# Antibody recognition of the phosphocarrier protein HPr

The target was HPr from Eubacteriales, a member of a family of small bacterial phosphoryl carriers. The site was a largely helical surface with adjoining loops, and the binder was an antibody Fv with a heavy chain (HC) and a light chain (LC).

Target sequence: MTTRKVIAADIESRYEAPGAELVRIACQFQSRIMLKSGDMHINAKSIMGMMAFRPSKGMEIEITAEGDDEEEAVIGIEAFLKNDQVR

Starting Fv: VH: QVQLVQSGAEVKKPGASVKVSCKASGYTFTDYYMHWVRQAPGQGLEWMGYIHAKYDLTKYNEKFKGKATMTSDTSASTAYMELSSLRSDDTAVYYCARPDFPNPLLIAYWGQGTTVTVSS VL: DIVMTQSPSTLSASVGDRVTITCKASQSINTFLAWYQQKPGKAPKLLISDASKLQSGVPSRFSGSGSGTEFTLTISSLQPDDFATYFCQQSHRSPPTFGQGTKLEIK

The two are predicted to dock like this:
């Protein structure tokens, strides 16, 4: 099990629907992926959960992944939330 | 822009080792996985593994554990793959390749390939 | 491992023909499928990602479709430059796996 905390960057300026894109990214991985912020705790692969979660700038998000590709999953989710990849 | 330039062809005898290099340019080396893929003569493509230098993360295809060792030198923006205990069936073209974000398994950019020939 | 099976293994066609190459996955890969073109002595070139996303600089006569377990690559009007070997690759689960290839030959 791998856990990492990140503060979301301005992902709304890069993506029209950052939540939908994040679900698509999460679905690439075999691992179970959970996102937590405050009292919200959702499955990153759930579009309905992600719509309620609504990741946005300044949000502190705890990423927890468990499975054979848990490290890759955390790396990918963190990179999206930090705007590290396409700049 | 993105370029992956590999070391030249190698001819080796059975039992020897070979180390193939892949120099990256046109992007930040530590931001992306580097894959290695082989293609035996007249055959399809076979994924060998990847390395992520930033996170010191290495994954191998089970078939190549103990045969291949992948490393990198971040100061030189260069990935390496070493093959040990070479056999004639290790004769192939070996490619380094970089994926595209967000999918680490989506290979987008390829080196020119390095032919390794193993013969008595 | 997810087995990728291409059909046909060899396809003979003429310039101007419409051709279709099929790729089948042994389990669902959603839309995480890529198509590559490879010419003799050259590295593969990515044509299509995510089943249908045409890569920059790839001619619009190339198209891809499918989801789940069955995918197609279509070339609407073959040009001389299109005679090559084509591979599909699933990008859904490790290890990423390739189809055995389809050799597209001049008739």
């Amino acid at each position: 099990m791998t856990t990492r905390k990140v503060i979301a960057a301005d992902i709304e300026s890069r993506y029209e629907a950052p939540g939908a894109e994040l679900v698509r990214i999460a679905c690439q991985f075999q691992s179970r992926i959970m996102l937590k912020s405050g009292d919200m705790h959702i499955n990153a692969k759930s579009i309905m959960g992600m719509m309620a979660f609504r990741p946005s700038k300044g949000m502190e998000i705890e990423i927890t992944a468990e499975g054979d590709d848990e490290e890759e999953a955390v790396i990918g989710i963190e990179a999206f939330l930090k705007n590290d990849q396409v700049r | 822009q993105v370029q992956l330039v590999q070391s030249g062809a190698e001819v080796k005898k059975p039992g020897a080792s070979v180390k193939v290099s892949c120099k990256a340019s046109g992007y930040t080396f530590t931001d992306y996985y580097m894959h290695w893929v082989r293609q035996a003569p007249g055959q399809g493509l076979e994924w060998m593994g990847y390395i992520h230098a930033k996170y010191d993360l290495t994954k191998y295809n089970e078939k190549f554990k103990g045969k291949a060792t992948m490393t990198s030198d971040t100061s030189a923006s260069t990935a390496y793959m070493e093959l040990s205990s070479l056999r004639s069936d290790d004769t192939a073209v070996y490619y380094c390749a970089r994926p595209d974000f967000p999918n680490p398994l989506l290979i987008a950019y390829w080196g020119q390939g390095t032919t390794v020939t193993v013969s008595s | 491992d997810i087995v990728m099976t291409q059909s046909p293994s060899t396809l003979s066609a003429s310039v101007g023909d419409r051709v279709t190459i099929t790729c089948k996955a042994s389990q669902s890969i959603n839309t995480f499928l890529a198509w590559y073109q490879q010419k003799p002595g050259k590295a593969p070139k990515l044509l299509i990602s995510d089943a249908s996303k045409l890569q920059s600089g790839v001619p619009s006569r190339f198209s891809g479709s499918g989801s789940g377990t069955e995918f197609t690559l279509t070339i609407s009007s073959l040009q001389p430059d299109d005679f090559a070997t084509y591979f599909c690759q699933q990008s859904h689960r490790s290890p990423p796996t390739f189809g055995q290839g389809t050799k597209l030959e001049i008739k």

Numbering is sequential along each chain, and residues without an HC or LC label belong to HPr. At the outset, the second HC loop faced E71, E72 and I75, the third HC loop met I25, Q28, F29, A79, F80 and Q85, and the LC touched Q28 and Q30. All structures and binding outcomes here were predicted, and none was measured. Each step began from the current lead, the best design up to that point.

## Step 1: P to G at HC position 104

HC P104 rested against F29. Glycine ranked far worse, and the complex could not be placed reliably. Removing the ring probably both cost nonpolar surface and loosened the loop.

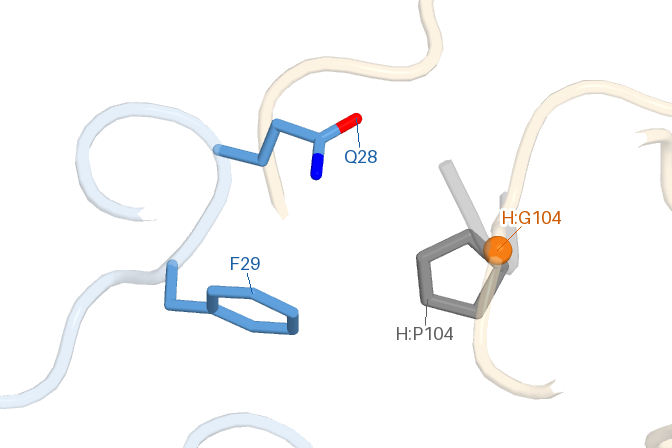
P to G at HC position 104, overlaid on the earlier pose, with the old residue gray, the new one orange and target Q28 and F29 blue. In every panel, a dashed line is a polar contact in that particular model; the discussion ignores those that don't recur across predictions.

## Step 2: P to T at HC position 102

The proline at HC position 102 lay against I25. Its mutation was computed to be unfavorable. Threonine kept that contact and added a backbone hydrogen bond to Q28, but HC F101 lost F80, suggesting that proline helped position its aromatic neighbor.

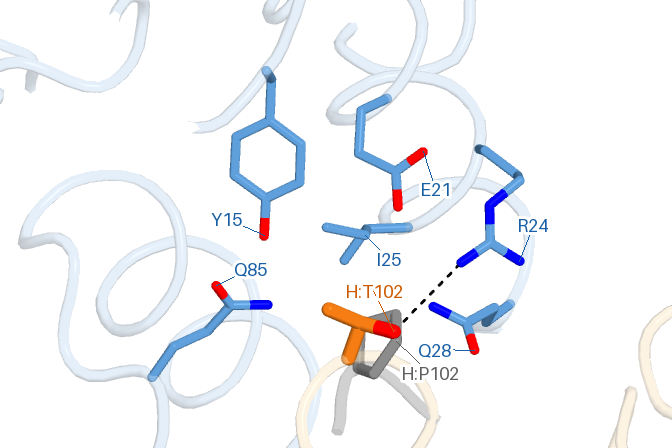
P to T at HC position 102, near target I25 and Q28.

## Step 3: Y to L at HC position 55

HC Y55 covered I75. With leucine, the Fv was predicted to bind much worse, and no dependable pose emerged. Hydrophobicity alone apparently could not replace tyrosine's reach, flat ring or hydroxyl.

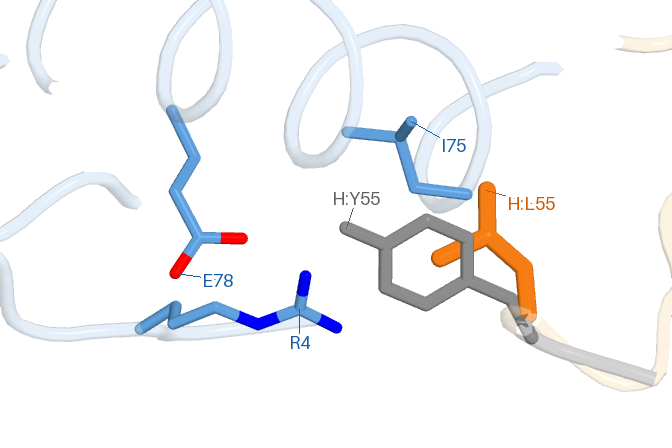
Y to L at HC position 55, overlaid on the earlier pose beside target R4, I75 and E78.

## Step 4: L to R at HC position 57 and P to T at HC position 102

HC L57 touched E71 and E72, while HC P102 touched I25. The calculation strongly disfavored the pair and left the binding geometry uncertain. Arginine might seem suited to two glutamates, but it did not rescue a threonine already disfavored alone.

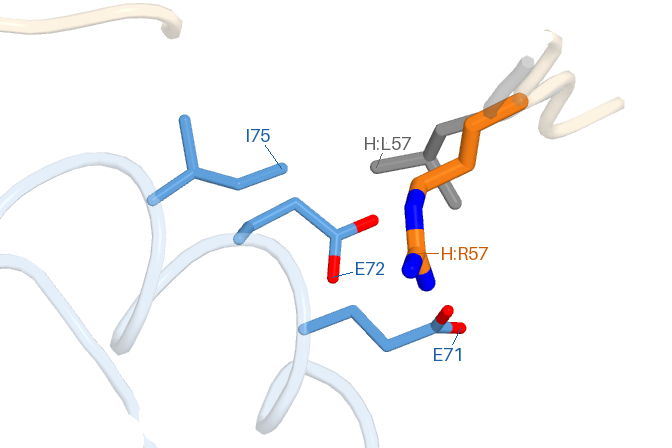
L to R at HC position 57, overlaid on the earlier pose beside target E71, E72 and I75.

## Step 5: R to D at LC position 93

LC R93 hydrogen-bonded to the Q28 backbone and leaned on Q30. Aspartate ranked worse. It still met Q30 but lay near D68 and D69, where repulsion was likely. The pose shifted, giving LC H92 new hydrogen bonds while separating HC F101 from A79 and F80.

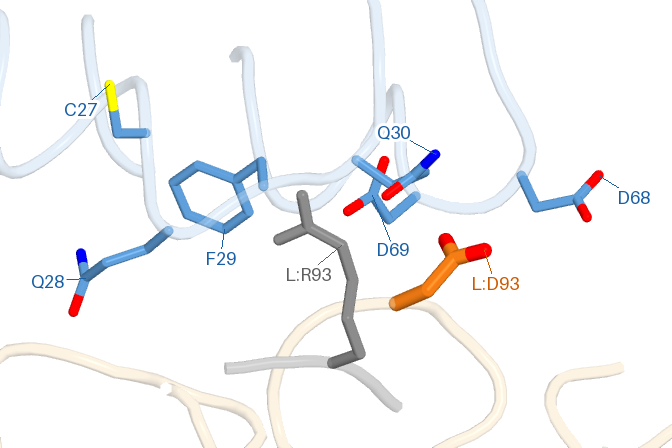
R to D at LC position 93, with target Q28, Q30, D68 and D69.

## Step 6: Y to D at HC position 32 and Y to L at HC position 55

HC Y32 only grazed Q85, whereas HC Y55 sat against I75. Together the mutations were expected to reduce affinity sharply. No reliable complex resulted, as with the leucine alone, so the aspartate's effect remained unknown.

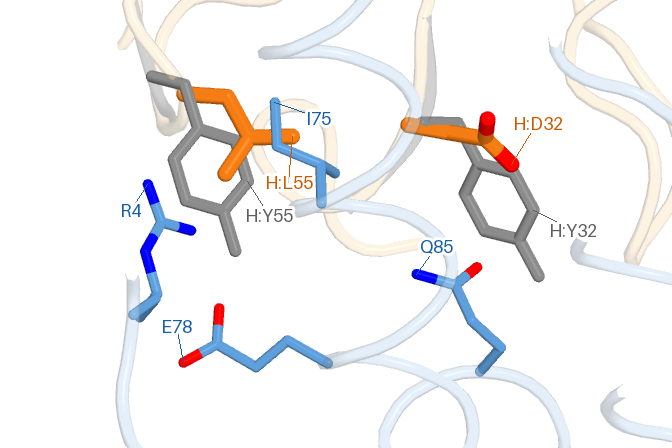
Y to D at HC position 32 and Y to L at HC position 55, overlaid on the earlier pose near target I75, E78 and Q85.

## Step 7: Y to A at HC position 50, N to D at HC position 103 and R to H at LC position 93

All three original residues made hydrogen bonds: HC Y50 to E72, HC N103 to Q28, and LC R93 to the Q28 backbone. The variant ranked far worse and lacked a well-defined pose. Disturbing several polar anchors was a plausible cause, though no single mutation could be blamed.

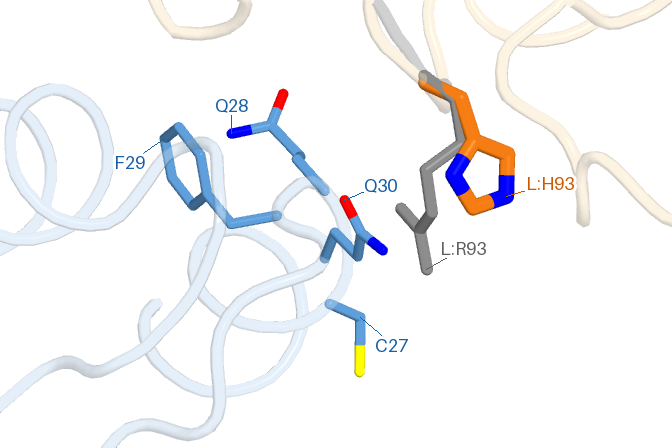
R to H at LC position 93, overlaid on the earlier pose beside target C27 to Q30.

## Step 8: N to I at HC position 103 and Q to E at LC position 55

HC N103 hydrogen-bonded to Q28, and LC Q55 had no consistent partner on HPr. This pair was predicted to bind better and became the current lead.

HC I103 lay against Q28 without the hydrogen bond, while LC E55 formed a salt bridge with R87. HC R98 also bonded to the R87 backbone and HC D31 met Q85, although HC Y33 lost E72. A firmer hold on the target's C-terminal tail may explain the gain, but neither mutation was tested alone.

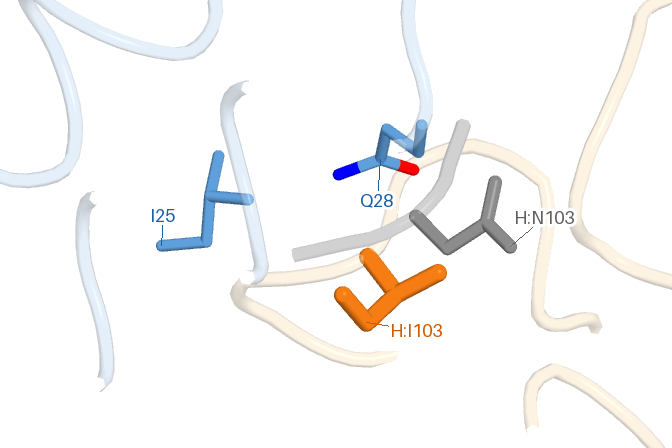
N to I at HC position 103, with target I25 and Q28.

## Step 9: I to G at HC position 103 and R to N at LC position 93

In the current lead, HC I103 touched Q28, and LC R93 bonded to the backbones of C27 and Q28. The calculation disfavored replacing them. Glycine made a backbone hydrogen bond to Q28, asparagine merely rested on Q30, and HC R98 lost its bond to R87. A looser loop or asparagine's shorter reach could have been responsible.

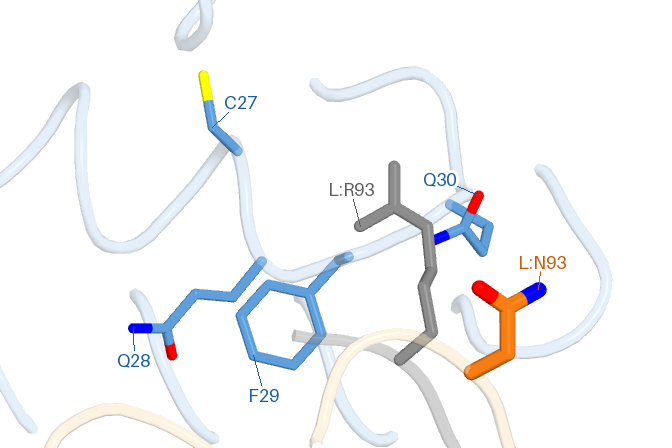
R to N at LC position 93, beside target C27 to Q30.

## Step 10: Y to A at HC position 55 and K to W at LC position 53

HC Y55 now bonded to E78 as well as covering I75, and LC K53 lay near the similarly charged R87. The double mutation was computed to be highly unfavorable. Alanine retained I75 but lost E78, tryptophan scarcely reached R87, and HC F101 lost R14 and R87. Any relief of repulsion was apparently outweighed.

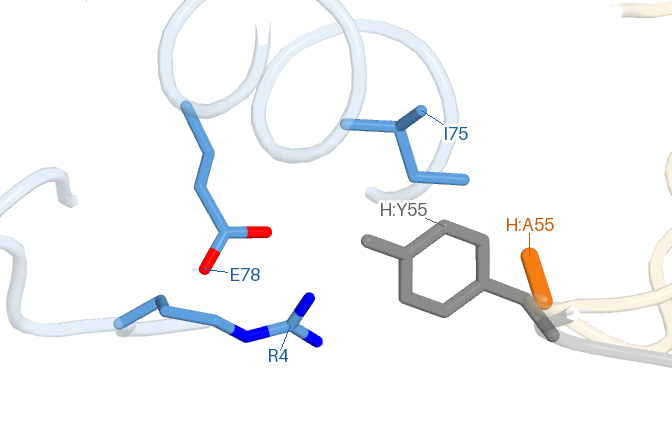
Y to A at HC position 55, with target R4, I75 and E78.

## Step 11: H to Y at LC position 92

LC H92 made only glancing contact with C27 and Q28. Tyrosine was expected to enhance affinity and was carried forward. It hydrogen-bonded to the C27 backbone and settled against Q28. Elsewhere, LC R93 regained Q30 and HC Y32 bonded to the R87 backbone, while HC P104 drew away from F29. The longer aromatic side chain probably spanned a gap that histidine had left open.

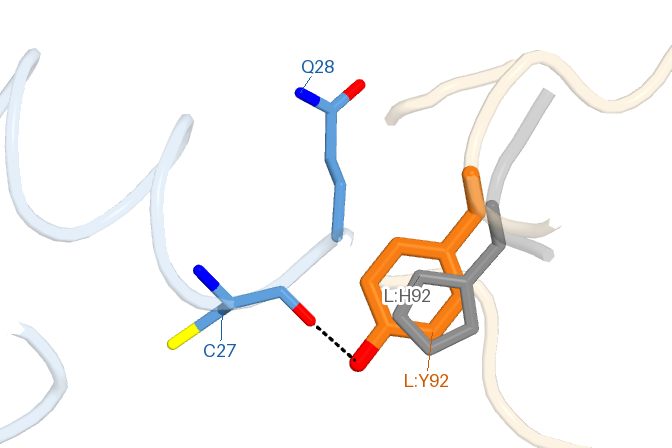
H to Y at LC position 92, beside target C27 and Q28.

## Step 12: F to R at LC position 32

The ring of LC F32 lay across R24 and Q28. Arginine ranked far worse than the current lead. It bonded to Q28, but the Fv moved, and HC D31 and HC Y32 lost contacts with the tail. A cation was probably a poor substitute for an aromatic face beside R24.

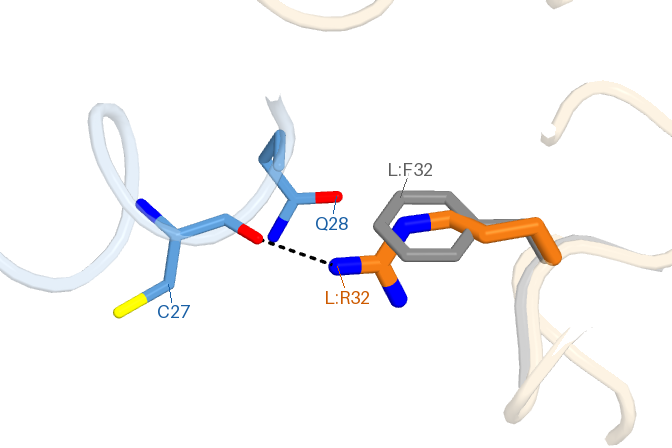
F to R at LC position 32, with the old binder overlaid on the new pose near target C27 and Q28.

## Step 13: F to Y at HC position 101 and D to Q at LC position 50

HC F101 nestled among R14, A79, F80, Q85 and R87, and LC D50 formed a salt bridge with R24. Predicted binding was much worse, with no trustworthy pose. The added hydroxyl may have fitted poorly, and glutamine could not supply a charge, but these effects were not separated.

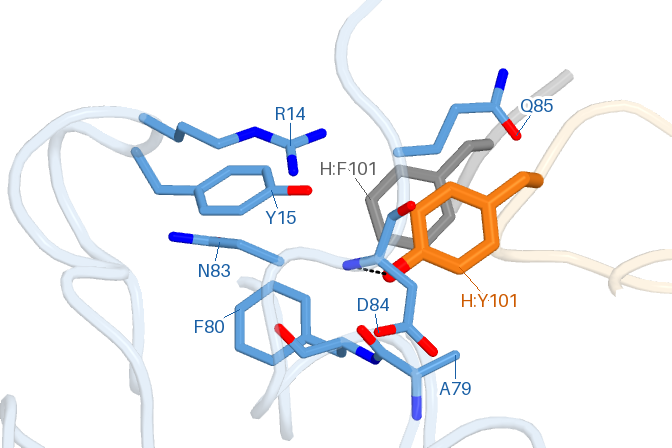
F to Y at HC position 101, among target R14, A79, F80 and Q85.

## Step 14: Y to K at HC position 33 and Y to L at HC position 55

HC Y33 brushed E72 and I75, while HC Y55 engaged I75 and E78. This combination was strongly disfavored by the calculation, and its placement was uncertain. The leucine had behaved similarly alone, so little could be inferred about lysine near E72.

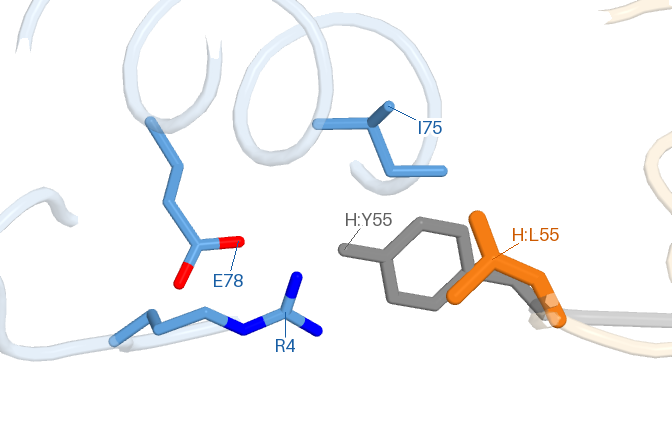
Y to L at HC position 55, overlaid on the earlier pose with target R4, I75 and E78.

## Step 15: F to V at HC position 101 and E to L at LC position 55

HC F101 contacted R14, A79, F80 and the tail, where LC E55 paired with R87. A large reduction in affinity was expected for the variant. Valine only skimmed D84 and Q85, leucine found no stable partner, and HC D31 lost Q85. Losing aromatic bulk and a salt bridge together probably loosened the hold on the tail.

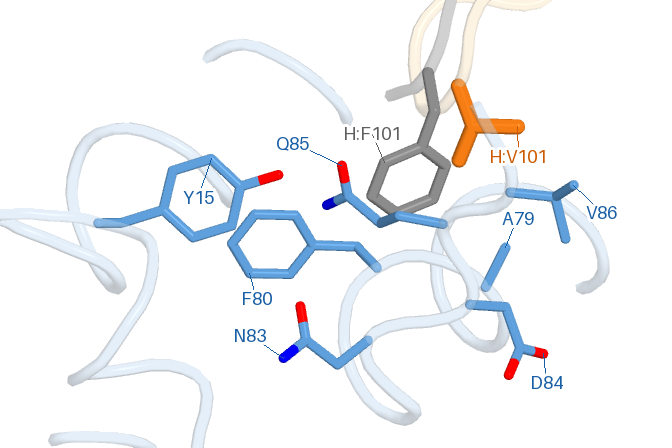
F to V at HC position 101, near target A79, F80, D84 and Q85.

## Step 16: I to N at HC position 103, P to Y at HC position 104 and T to S at LC position 31

HC I103 rested on Q28, HC P104 now hardly reached Q28 and F29, and LC T31 bonded to R24. The triple mutation was computed to be favorable and gave the new current lead.

The restored asparagine bonded to Q28, HC Y104 lay against both F29 and E72, and serine kept the bond to R24. HC Y33 regained E72 and HC K59 the D68 backbone, although HC F101 lost F80. Tyrosine plausibly filled space that proline could not, but the credit belonged to the set.

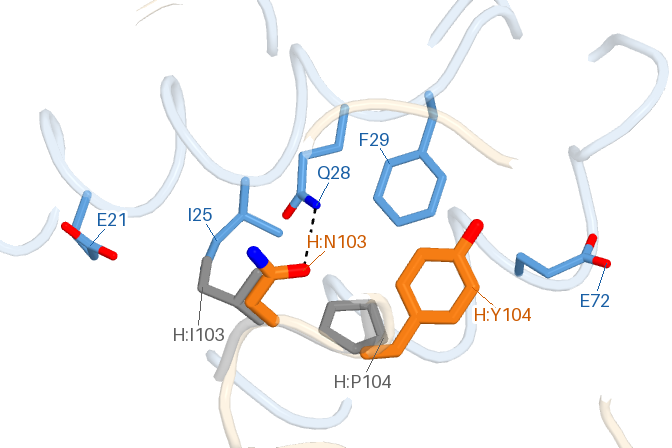
I to N at HC position 103 and P to Y at HC position 104, with target Q28, F29 and E72.

## Step 17: D to G, Y to I and Y to R at HC positions 31, 32 and 33

HC D31 engaged Q85, HC Y32 bonded to the V86 backbone, and HC Y33 touched E72. The altered loop ranked far worse. Isoleucine met V86, but glycine only grazed it, and arginine made little contact with E72 or I75. HC Y50 also lost E72, suggesting that the disturbance spread to the neighboring loop.

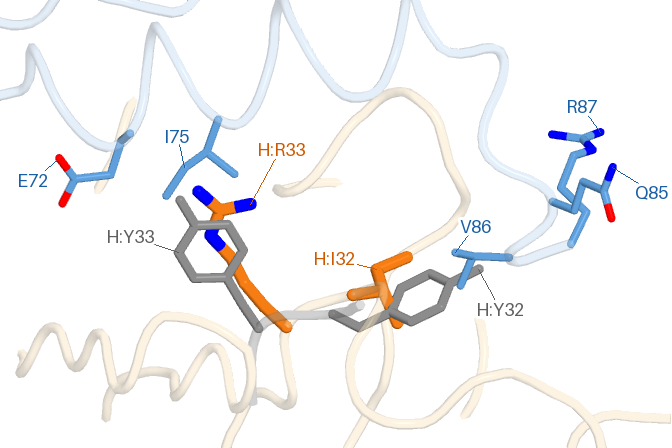
Y to I at HC position 32 and Y to R at HC position 33, near target E72, I75 and V86.

## The resulting design

The best design came from step 16 and ranked far better than the starting Fv. It carried P to Y at HC position 104, T to S at LC position 31, Q to E at LC position 55 and H to Y at LC position 92. HC position 103 had returned to asparagine.

Final Fv: VH: QVQLVQSGAEVKKPGASVKVSCKASGYTFTDYYMHWVRQAPGQGLEWMGYIHAKYDLTKYNEKFKGKATMTSDTSASTAYMELSSLRSDDTAVYYCARPDFPNYLLIAYWGQGTTVTVSS VL: DIVMTQSPSTLSASVGDRVTITCKASQSINSFLAWYQQKPGKAPKLLISDASKLESGVPSRFSGSGSGTEFTLTISSLQPDDFATYFCQQSYRSPPTFGQGTKLEIK

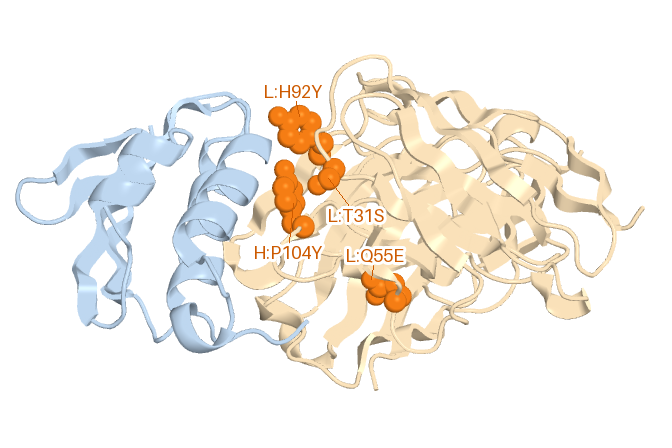
The whole final complex, with HPr pale blue, the Fv pale orange and side chains that differ from the start as orange spheres.

## What the predictions favored

The predictions favored large aromatic side chains across the helical surface: HC F101 between R14, A79 and the tail, HC Y55 at I75 and E78, HC Y104 across F29 and E72, and LC F32 against R24 and Q28. LC Y92, which combined packing with a bond to the C27 backbone, gave the only gain traced to a single mutation. Proline was preferred to threonine at HC position 102.

Around these, the favored design placed polar partners. Acidic LC E55 and HC D100 met R87, LC D50 met R24, and HC Y50 and HC K59 held E72. LC R93 reached the C27 and Q28 backbones, while leads carried either asparagine or isoleucine at HC position 103, beside Q28.

The calculations argued against shrinking the aromatic anchors, putting glycine in the third HC loop, or placing an acid near D68 and D69 or a cation beside R24. Added positive charges near E71 and E72 appeared only in disfavored combinations, so they offered no evidence that an opposite charge could replace a close fit.